User: The target is a bacterial DUF6985 domain-containing protein, with this sequence: MFGLFETEDFKHPTLGVFRWVRGCWRGEMALPNGSVVPLIIGGTRKGPDHAALRHAENFGPDLKSVEAQLMHELFEHYEPYAEAARQGEIEASGFPQVHNGSEALGMAEVEAVVVVELDRALATEVCYRVPWDEEHTLGARFRGRNWVELCGSTLVP

The starting design is a 91-residue minibinder: MKKLKKSKLYEKKGYLPRGLSDNPDYNYRAAIEDLLEDEVEEKNVKELAKKNPEYVKFLKELKELLKEMPEKYRKEYEEEIDKLIKKYESL

Folding the sequences together gives this model.
């Protein structure tokens, strides 16, 4: 970008290349299943927040440590949709059949991983698309290995 | 749109449309970055460089917009816009 957008790319030895886009540093992360998703890191135009980069490097173990709670929260999110389908308030044909939190997580698709400040402390957010809620991307939030919340929205645009 | 029986369950979970953050800091940041990008496309940048007074005027107007934003966001962008004003005033 000429003049106004001469913020240089940031190169990280293990996380790869980030670009300053819409107020965040945006790159990519390889998930354990082999898929690649956006990785979005907070900071300023001078560079990514180094603490946020360190949290991103620990993403795998940190996510694993909160996995049981994530499964629980996703199934609780699913249950009202399933009840509505059973009562005929939602079209039941093709509605996903989920029996527990492990299955709920198995149907959730990661759209992005985000590490930014939330309430003056760093939080990691996994952005999930779920087949039972076509209108929202769910933000699963934790701080290191401590669960925070499942939110019906995400931390960055 | 699927109807939910337990809408109260979602009142505390920040159910916003995609593309909006429930952290207003990042909505403000994104809006400012979009404004900066929309006014400086490659074609517009070359034309603005030929007419430095108009480009500097745009940057000063953008700086006035920052005064309407919370101070923490204003400080983040103010330094960068001042650098650009100085750069183009010196051409």
């Amino acid at each position: 970008m000429f003049g106004l957008f001469e913020t240089e790319d940031f190169k990280h030895p293990t996380l790869g290349v980030f670009r300053w886009v819409r107020g965040c540093w945006r790159g990519e992360m390889a998930l354990p299943n082999g898929s690649v998703v956006p990785l979005i890191i907070g900071g300023t135009r001078k560079g990514p927040d180094h603490a946020a980069l360190r949290h991103a490097e620990n993403f795998g173990p940190d996510l694993k440590s909160v996995e049981a709670q994530l499964m629980h929260e996703l199934f609780e999110h699913y249950e009202p949709y399933a009840e509505a389908a059973r009562q005929g308030e939602i079209e039941a044909s093709g509605f996903p059949q989920v029996h527990n939190g492990s299955e709920a997580l198995g149907m959730a698709e990661v759209e992005a991983v985000v590490v930014v400040e939330l309430d003056r402390a760093l939080a990691t957010e996994v952005c999930y698309r779920v087949p039972w809620d076509e209108e929202h991307t769910l933000g699963a939030r934790f701080r290191g290995r401590n669960w925070v919340e499942l939110c019906g929205s995400t931390l960055v645009p | 749109m699927k109807k939910l029986k337990k809408s109260k369950l979602y009142e505390k979970k920040g159910y916003l449309p995609r593309g909006l953050s429930d952290n207003p800091d990042y909505n403000y940041r994104a809006a400012i970055e979009d404004l900066l990008e929309d006014e400086v496309e490659e074609k517009n940048v070359k034309e603005l460089a030929k007419k430095n007074p108009e480009y500097v005027k745009f940057l000063k107007e953008l700086k006035e917009l920052l005064k309407e934003m919370p101070e923490k966001y204003r400080k983040e962008y103010e330094e960068e816009i001042d650098k650009l004003i100085k750069k183009y005033e010196s051409l």

Where do they meet?

Expert: The binder's first helix lies by the target's H77, Y81 and E89. The following loop runs along target G152 to P157 and reaches E134 to T137. The second helix meets target W20, R22 and R45, and several nonpolar binder residues gather around target F2, L4 and F5. All structures and binding effects here are computed predictions, not measurements. Each candidate is compared with the reference, meaning the best design so far.

User: What happens with Y to F at position 55? This tyrosine, in the fourth helix, only grazes target L4.

Expert: The candidate ranks worse, and the starting design remains the reference. The prediction cannot place it reliably on the target. Only a hydroxyl is removed, so that group may support the binder's fold, but the faint contact does not explain the result.

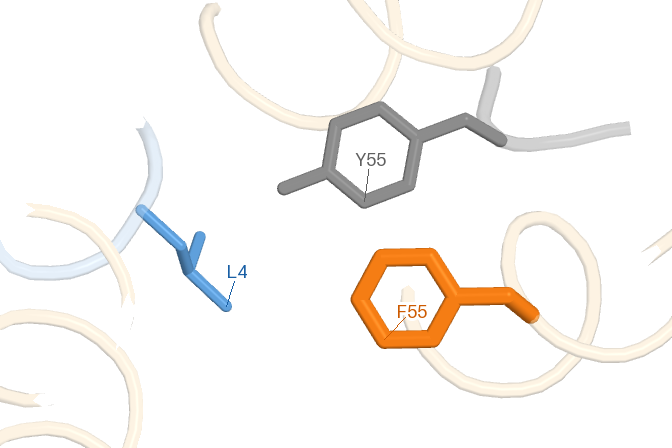
The swap Y to F at binder position 55 near target L4, with the old side chain gray, the new one orange and target residues blue. These views use one predicted model apiece and draw its polar contacts as dashes; only those that persist from model to model count as bonds in the text.

User: And L to E at position 9, where the first helix rests against target P80?

Expert: It underperforms in silico and is dropped. No dependable pose emerges. A carboxylate is probably a poor substitute for leucine against proline's nonpolar ring.

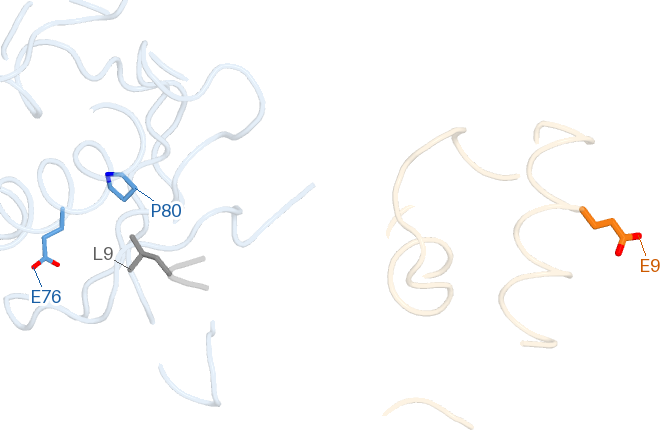
L to E at binder position 9, with target E76 and P80.

User: In the fifth helix, binder E76 brushes target T44. What about E to I at position 76?

Expert: The ranking is about the same, so the glutamate stays. The candidate's placement is uncertain, which leaves no evidence that isoleucine finds a useful partner.

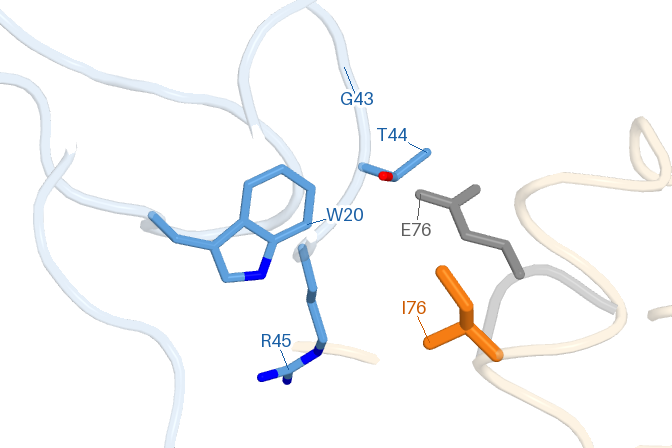
E to I at binder position 76, with target W20, G43, T44 and R45.

User: Binder E37, in the second helix, lies against target F5. How does E to D at position 37 fare?

Expert: It ranks level with the reference and is not kept. Its pose is also unresolved. Aspartate retains the charge with one carbon fewer, so the extra reach seems to matter little here.

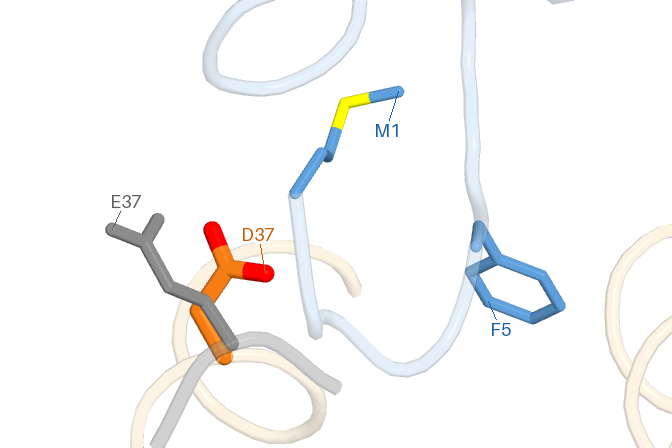
E to D at binder position 37, with target M1 and F5.

User: What about E to L at position 80? That fifth-helix glutamate has no lasting contact with the target.

Expert: This candidate outperforms in silico and becomes the reference. The new leucine packs against target F5 and R45, and the pose shifts. Binder Y10 gains contact with target E135, while binder Y26 hydrogen bonds to target R26 and the backbone of R22. Leucine likely suits the phenyl ring and the arginine's hydrocarbon stem better than a charged group does.

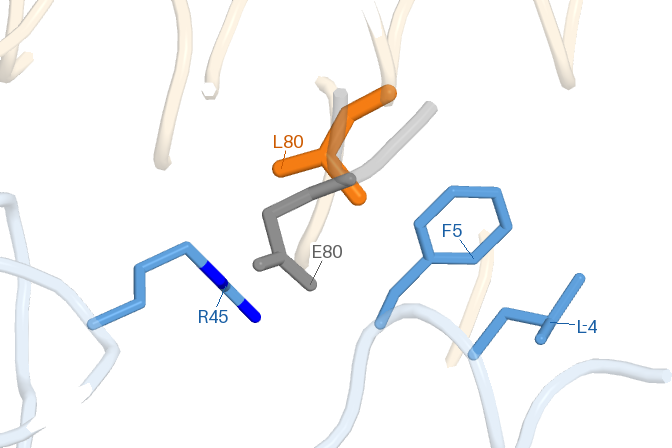
E to L at binder position 80, with target L4, F5 and R45.

User: Binder E33, in the second helix, hydrogen bonds to target W20, forms a salt bridge with R45, and packs against W20, R22 and G23. What does E to M at position 33 do?

Expert: It ranks far worse, so E33 stays. The model finds no convincing placement. Methionine is similar in size but cannot form the salt bridge and accepts hydrogen bonds poorly, which suggests this spot depends on the carboxylate.

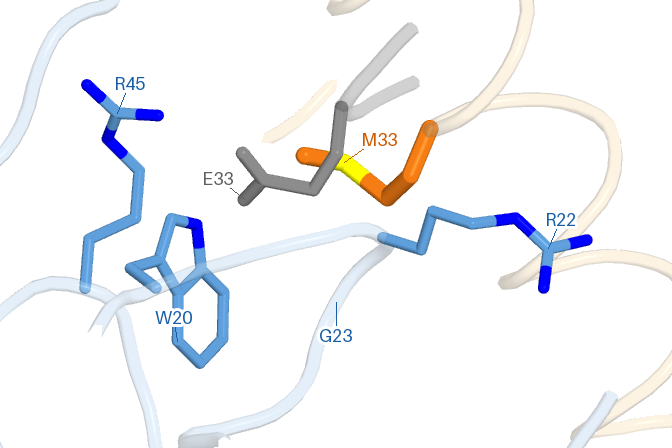
E to M at binder position 33, with target W20, R22, G23 and R45.

User: One turn earlier, binder R29 hydrogen bonds to the backbone of target G23. What about R to E at position 29?

Expert: The candidate underperforms by a wide margin in silico and is discarded. Its pose is undetermined. Glutamate cannot donate a hydrogen bond to a backbone carbonyl, and it may also repel the binder's own E33.

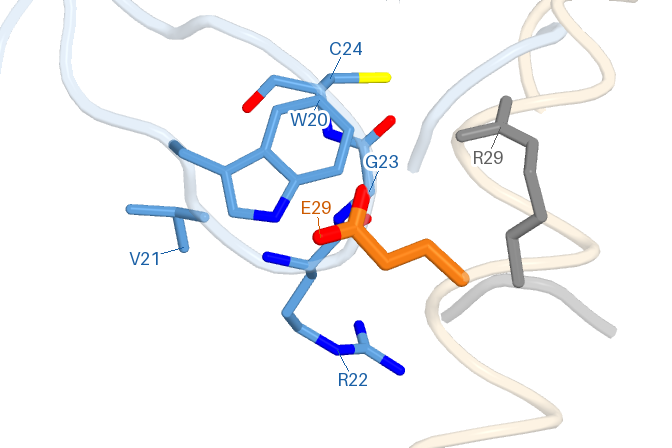
R to E at binder position 29, with the target stretch from W20 to C24.

User: Near the binder's N terminus, K2 just reaches target E89. How about K to E at position 2?

Expert: The ranking hardly moves, and the reference is unchanged. The glutamate has no persistent partner on the target. Since even reversing the charge is tolerated, the lysine probably contributes little.

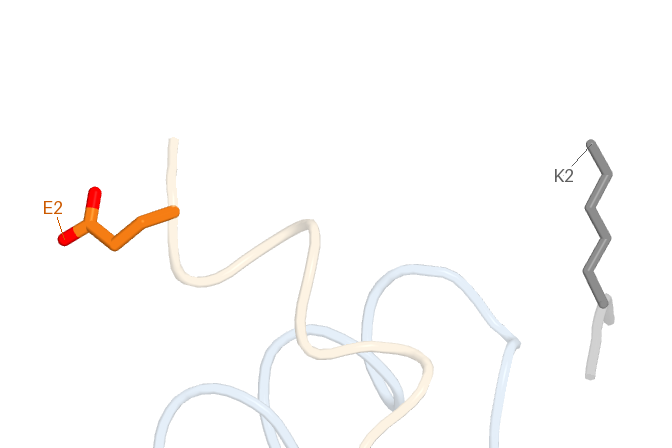
K to E at binder position 2, with no target residue close enough to draw.

User: What about K to R at position 2 together with L to E at position 20? The lysine grazes target E89, and the loop leucine grazes T154 and P157.

Expert: The pair ranks better, and both swaps enter the reference. Binder R2 makes no stable contact, and E20 only skims target S153 and T154. Nearby, binder L16 gains a backbone hydrogen bond with target G152, and binder R18 gains one with E135 plus a salt bridge to E111. Binder Y10 loses its packing on target E135 and H136, and R18 its packing on E135. The loop may be better seated, but neither swap can be credited separately.

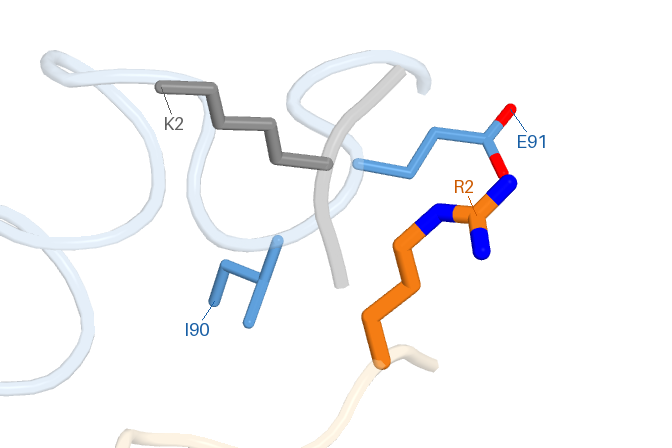
K to R at binder position 2, with target I90 and E91.

User: Binder L36, in the second helix, sits against target F5. What comes of L to I at position 36?

Expert: It outperforms the reference in silico and replaces it. Isoleucine still packs on F5. Binder M1 picks up target E134, while binder K72 loses a salt bridge with target E117 and L80 loses contact with R45. The different branching may fit the ring better, though the contacts give no clear reason.

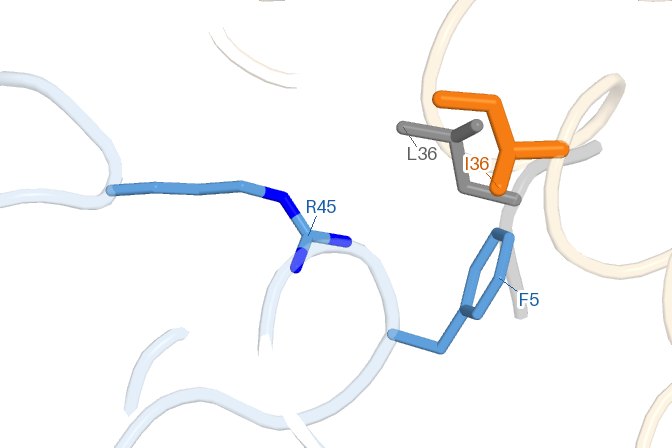
L to I at binder position 36, with target F5 and R45.

User: And L to I at position 80, where the leucine now packs against target L4?

Expert: That ranks far worse, so L80 is retained. Isoleucine touches target F5 and R45, binder R29 and E33 gain contacts with target G23, and binder E39 meets F5. Those contacts do not account for the drop. Branching next to the backbone may disturb the fifth helix or its packing.

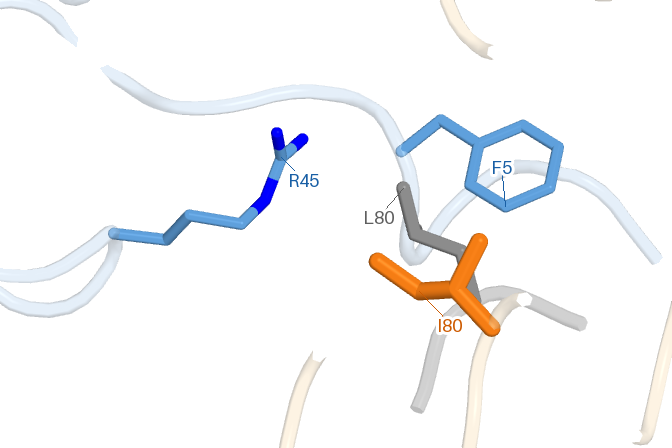
L to I at binder position 80, with target F5 and R45.

User: In the current reference, binder R2 lies against target I90 and F95. What if it reverts, R to K at position 2?

Expert: The two rank about equally, and arginine stays. Lysine holds no steady contact, binder M1 loses target E134, and binder Y10 gains Y81. Arginine looks dispensable, hinting that the glutamate at position 20 matters more in the earlier pair, although the background now differs.

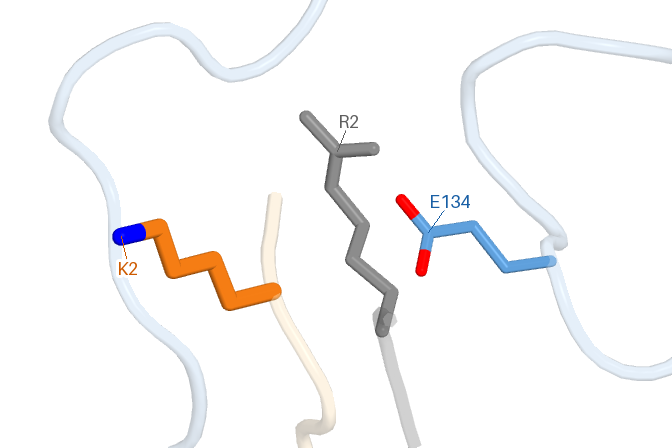
R to K at binder position 2, with target E134.

User: How about S to M at position 21 with K to M at position 46? The loop serine hydrogen bonds to the backbone of target T154 and L155 and packs on P157. The third-helix lysine has no regular partner on the target.

Expert: Together they underperform heavily in silico, and neither is kept. No reliable pose is found. Replacing a small, hydrogen-bonding serine with bulky methionine is a plausible cause, but the two effects cannot be separated.

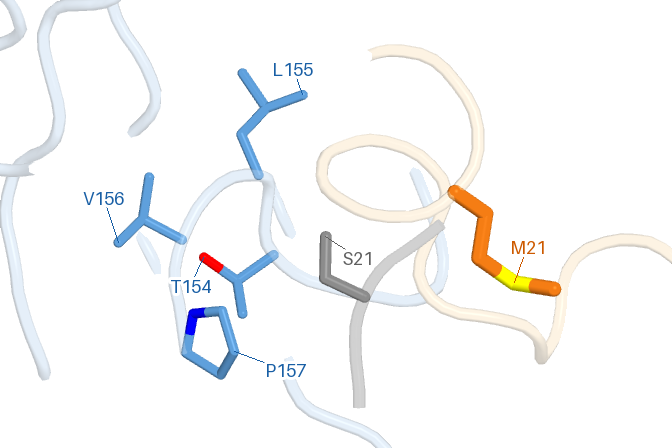
S to M at binder position 21, with target T154, L155, V156 and P157.

User: What about D to E at position 25 with F to Y at position 58? The second-helix aspartate is near the like-charged target E117, and the fourth-helix phenylalanine packs on target F5.

Expert: This candidate ranks worse and is set aside. Neither new residue holds a target contact, and the pose shifts. Binder R29 gains a hydrogen bond to target G23, K72 a salt bridge with E117, and E76 packing on R45, while binder M1 loses E134. An added hydroxyl may be unwelcome beside F5, but either swap could be responsible.

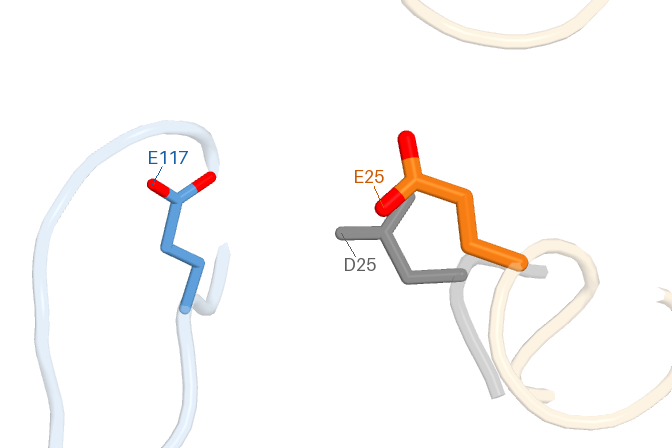
D to E at binder position 25, with target E117.

User: And R to K at position 2 with L to G at position 16? The arginine touches target I90 and F95. The loop leucine packs on target S153 and shares a backbone hydrogen bond with G152.

Expert: The combination underperforms in silico, leaving the reference as it is. Lysine only brushes I90. Glycine keeps the G152 bond but loses the packing. Binder R18 and S21 lose hydrogen bonds to the backbone of target E135 and T154, respectively, and binder M1 loses E134. Since the lysine swap alone is neutral, glycine is the likelier cause, perhaps by loosening the loop.

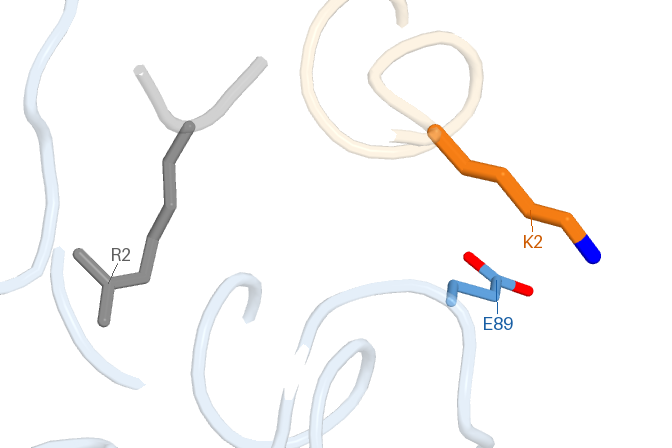
R to K at binder position 2, with target E89.

User: What does L to A at position 80 do to the design, given that leucine's contact with target L4?

Expert: It ranks worse, and leucine stays. Alanine scarcely reaches target F5, and the pose moves. Binder Y73 meets target T44, binder E76 pairs with R45, and binder R18 and D25 move away from like charges. Alanine is probably too small. With glutamate and isoleucine also ranking below leucine, size, shape and nonpolar character all seem to count.

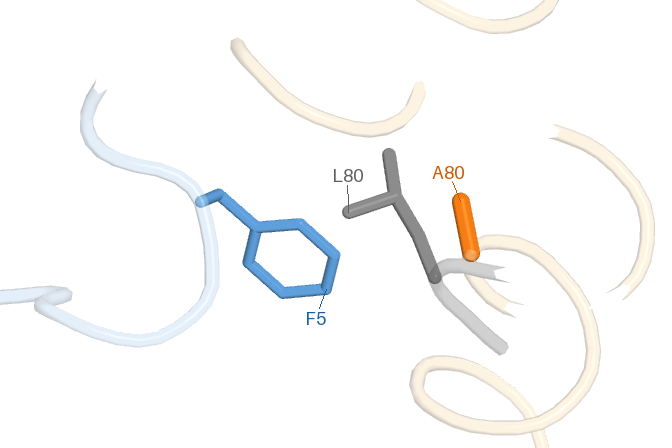
L to A at binder position 80, with target F5.

User: Binder G19, in the loop, lightly touches target P157. What about G to R at position 19?

Expert: The candidate ranks far worse and is not carried forward. It has no well-defined pose. Arginine may crowd the target's C-terminal stretch, or the loop may need backbone angles that glycine adopts most easily.

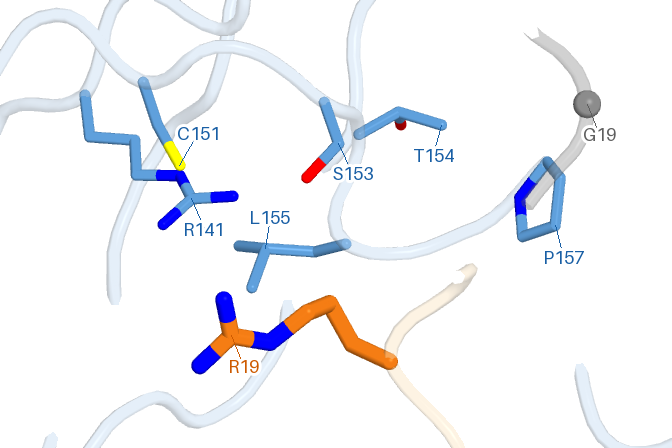
G to R at binder position 19, with target R141, C151, S153, T154, L155 and P157.

User: What about M to F at position 69, a loop residue with no sustained target contact?

Expert: It outperforms in silico and becomes the reference. Phenylalanine makes no steady contact either, but binder V40 and V45 gain packing on target F2, and Y55 on target L4. The effect is presumably indirect, perhaps through firmer packing among the binder's helices.

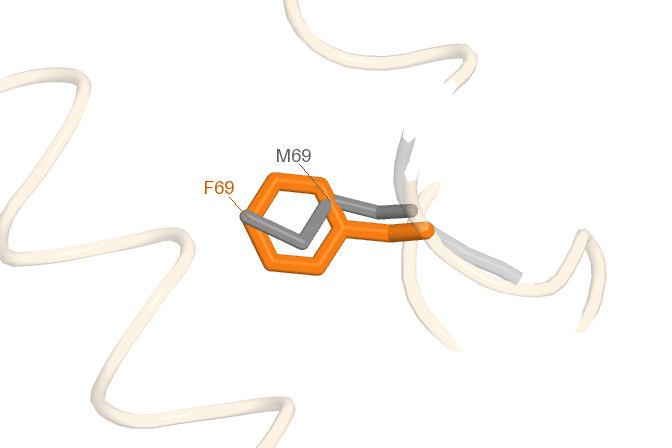
M to F at binder position 69, with no target residue close enough to draw.

User: Which design is best overall?

Expert: It combines K to R at position 2, L to E at position 20, L to I at position 36, M to F at position 69 and E to L at position 80. It ranks far better than the start, and its interface is predicted with confidence.

Its sequence is: MRKLKKSKLYEKKGYLPRGESDNPDYNYRAAIEDLIEDEVEEKNVKELAKKNPEYVKFLKELKELLKEFPEKYRKEYEELIDKLIKKYESL

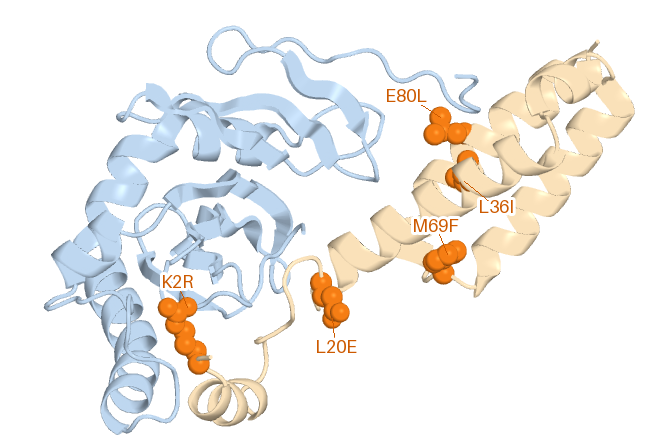
The final complex, with the target pale blue, the binder pale orange and side chains that differ from the start as orange spheres.

User: So what does this target want from a binder?

Expert: The predictions favor nonpolar cover for target F2, L4 and F5. Binder I36, V40, V45, Y55, L59, Y77, L80, I81 and L84 help supply it. Shape matters, with isoleucine preferred at position 36 and leucine at 80, and phenylalanine at 69 seems to help indirectly.

Around target W20, R22 and R45, they favor a carboxylate at binder position 33, with D34 also pairing with R22, and arginine over glutamate at 29. Along target G152 to P157, they favor a loop that keeps L16, G19 and S21, while binder R18 hydrogen bonds to the target's D133 to T137 stretch. Position 2 tolerates either charge.

The swaps to avoid, by these predictions, are glutamate at binder position 9 or 29, methionine at 33, phenylalanine at 55, arginine at 19, and glutamate, alanine or isoleucine at 80. Glycine at 16 and methionine at 21 are also suspect, though each appears only alongside another swap.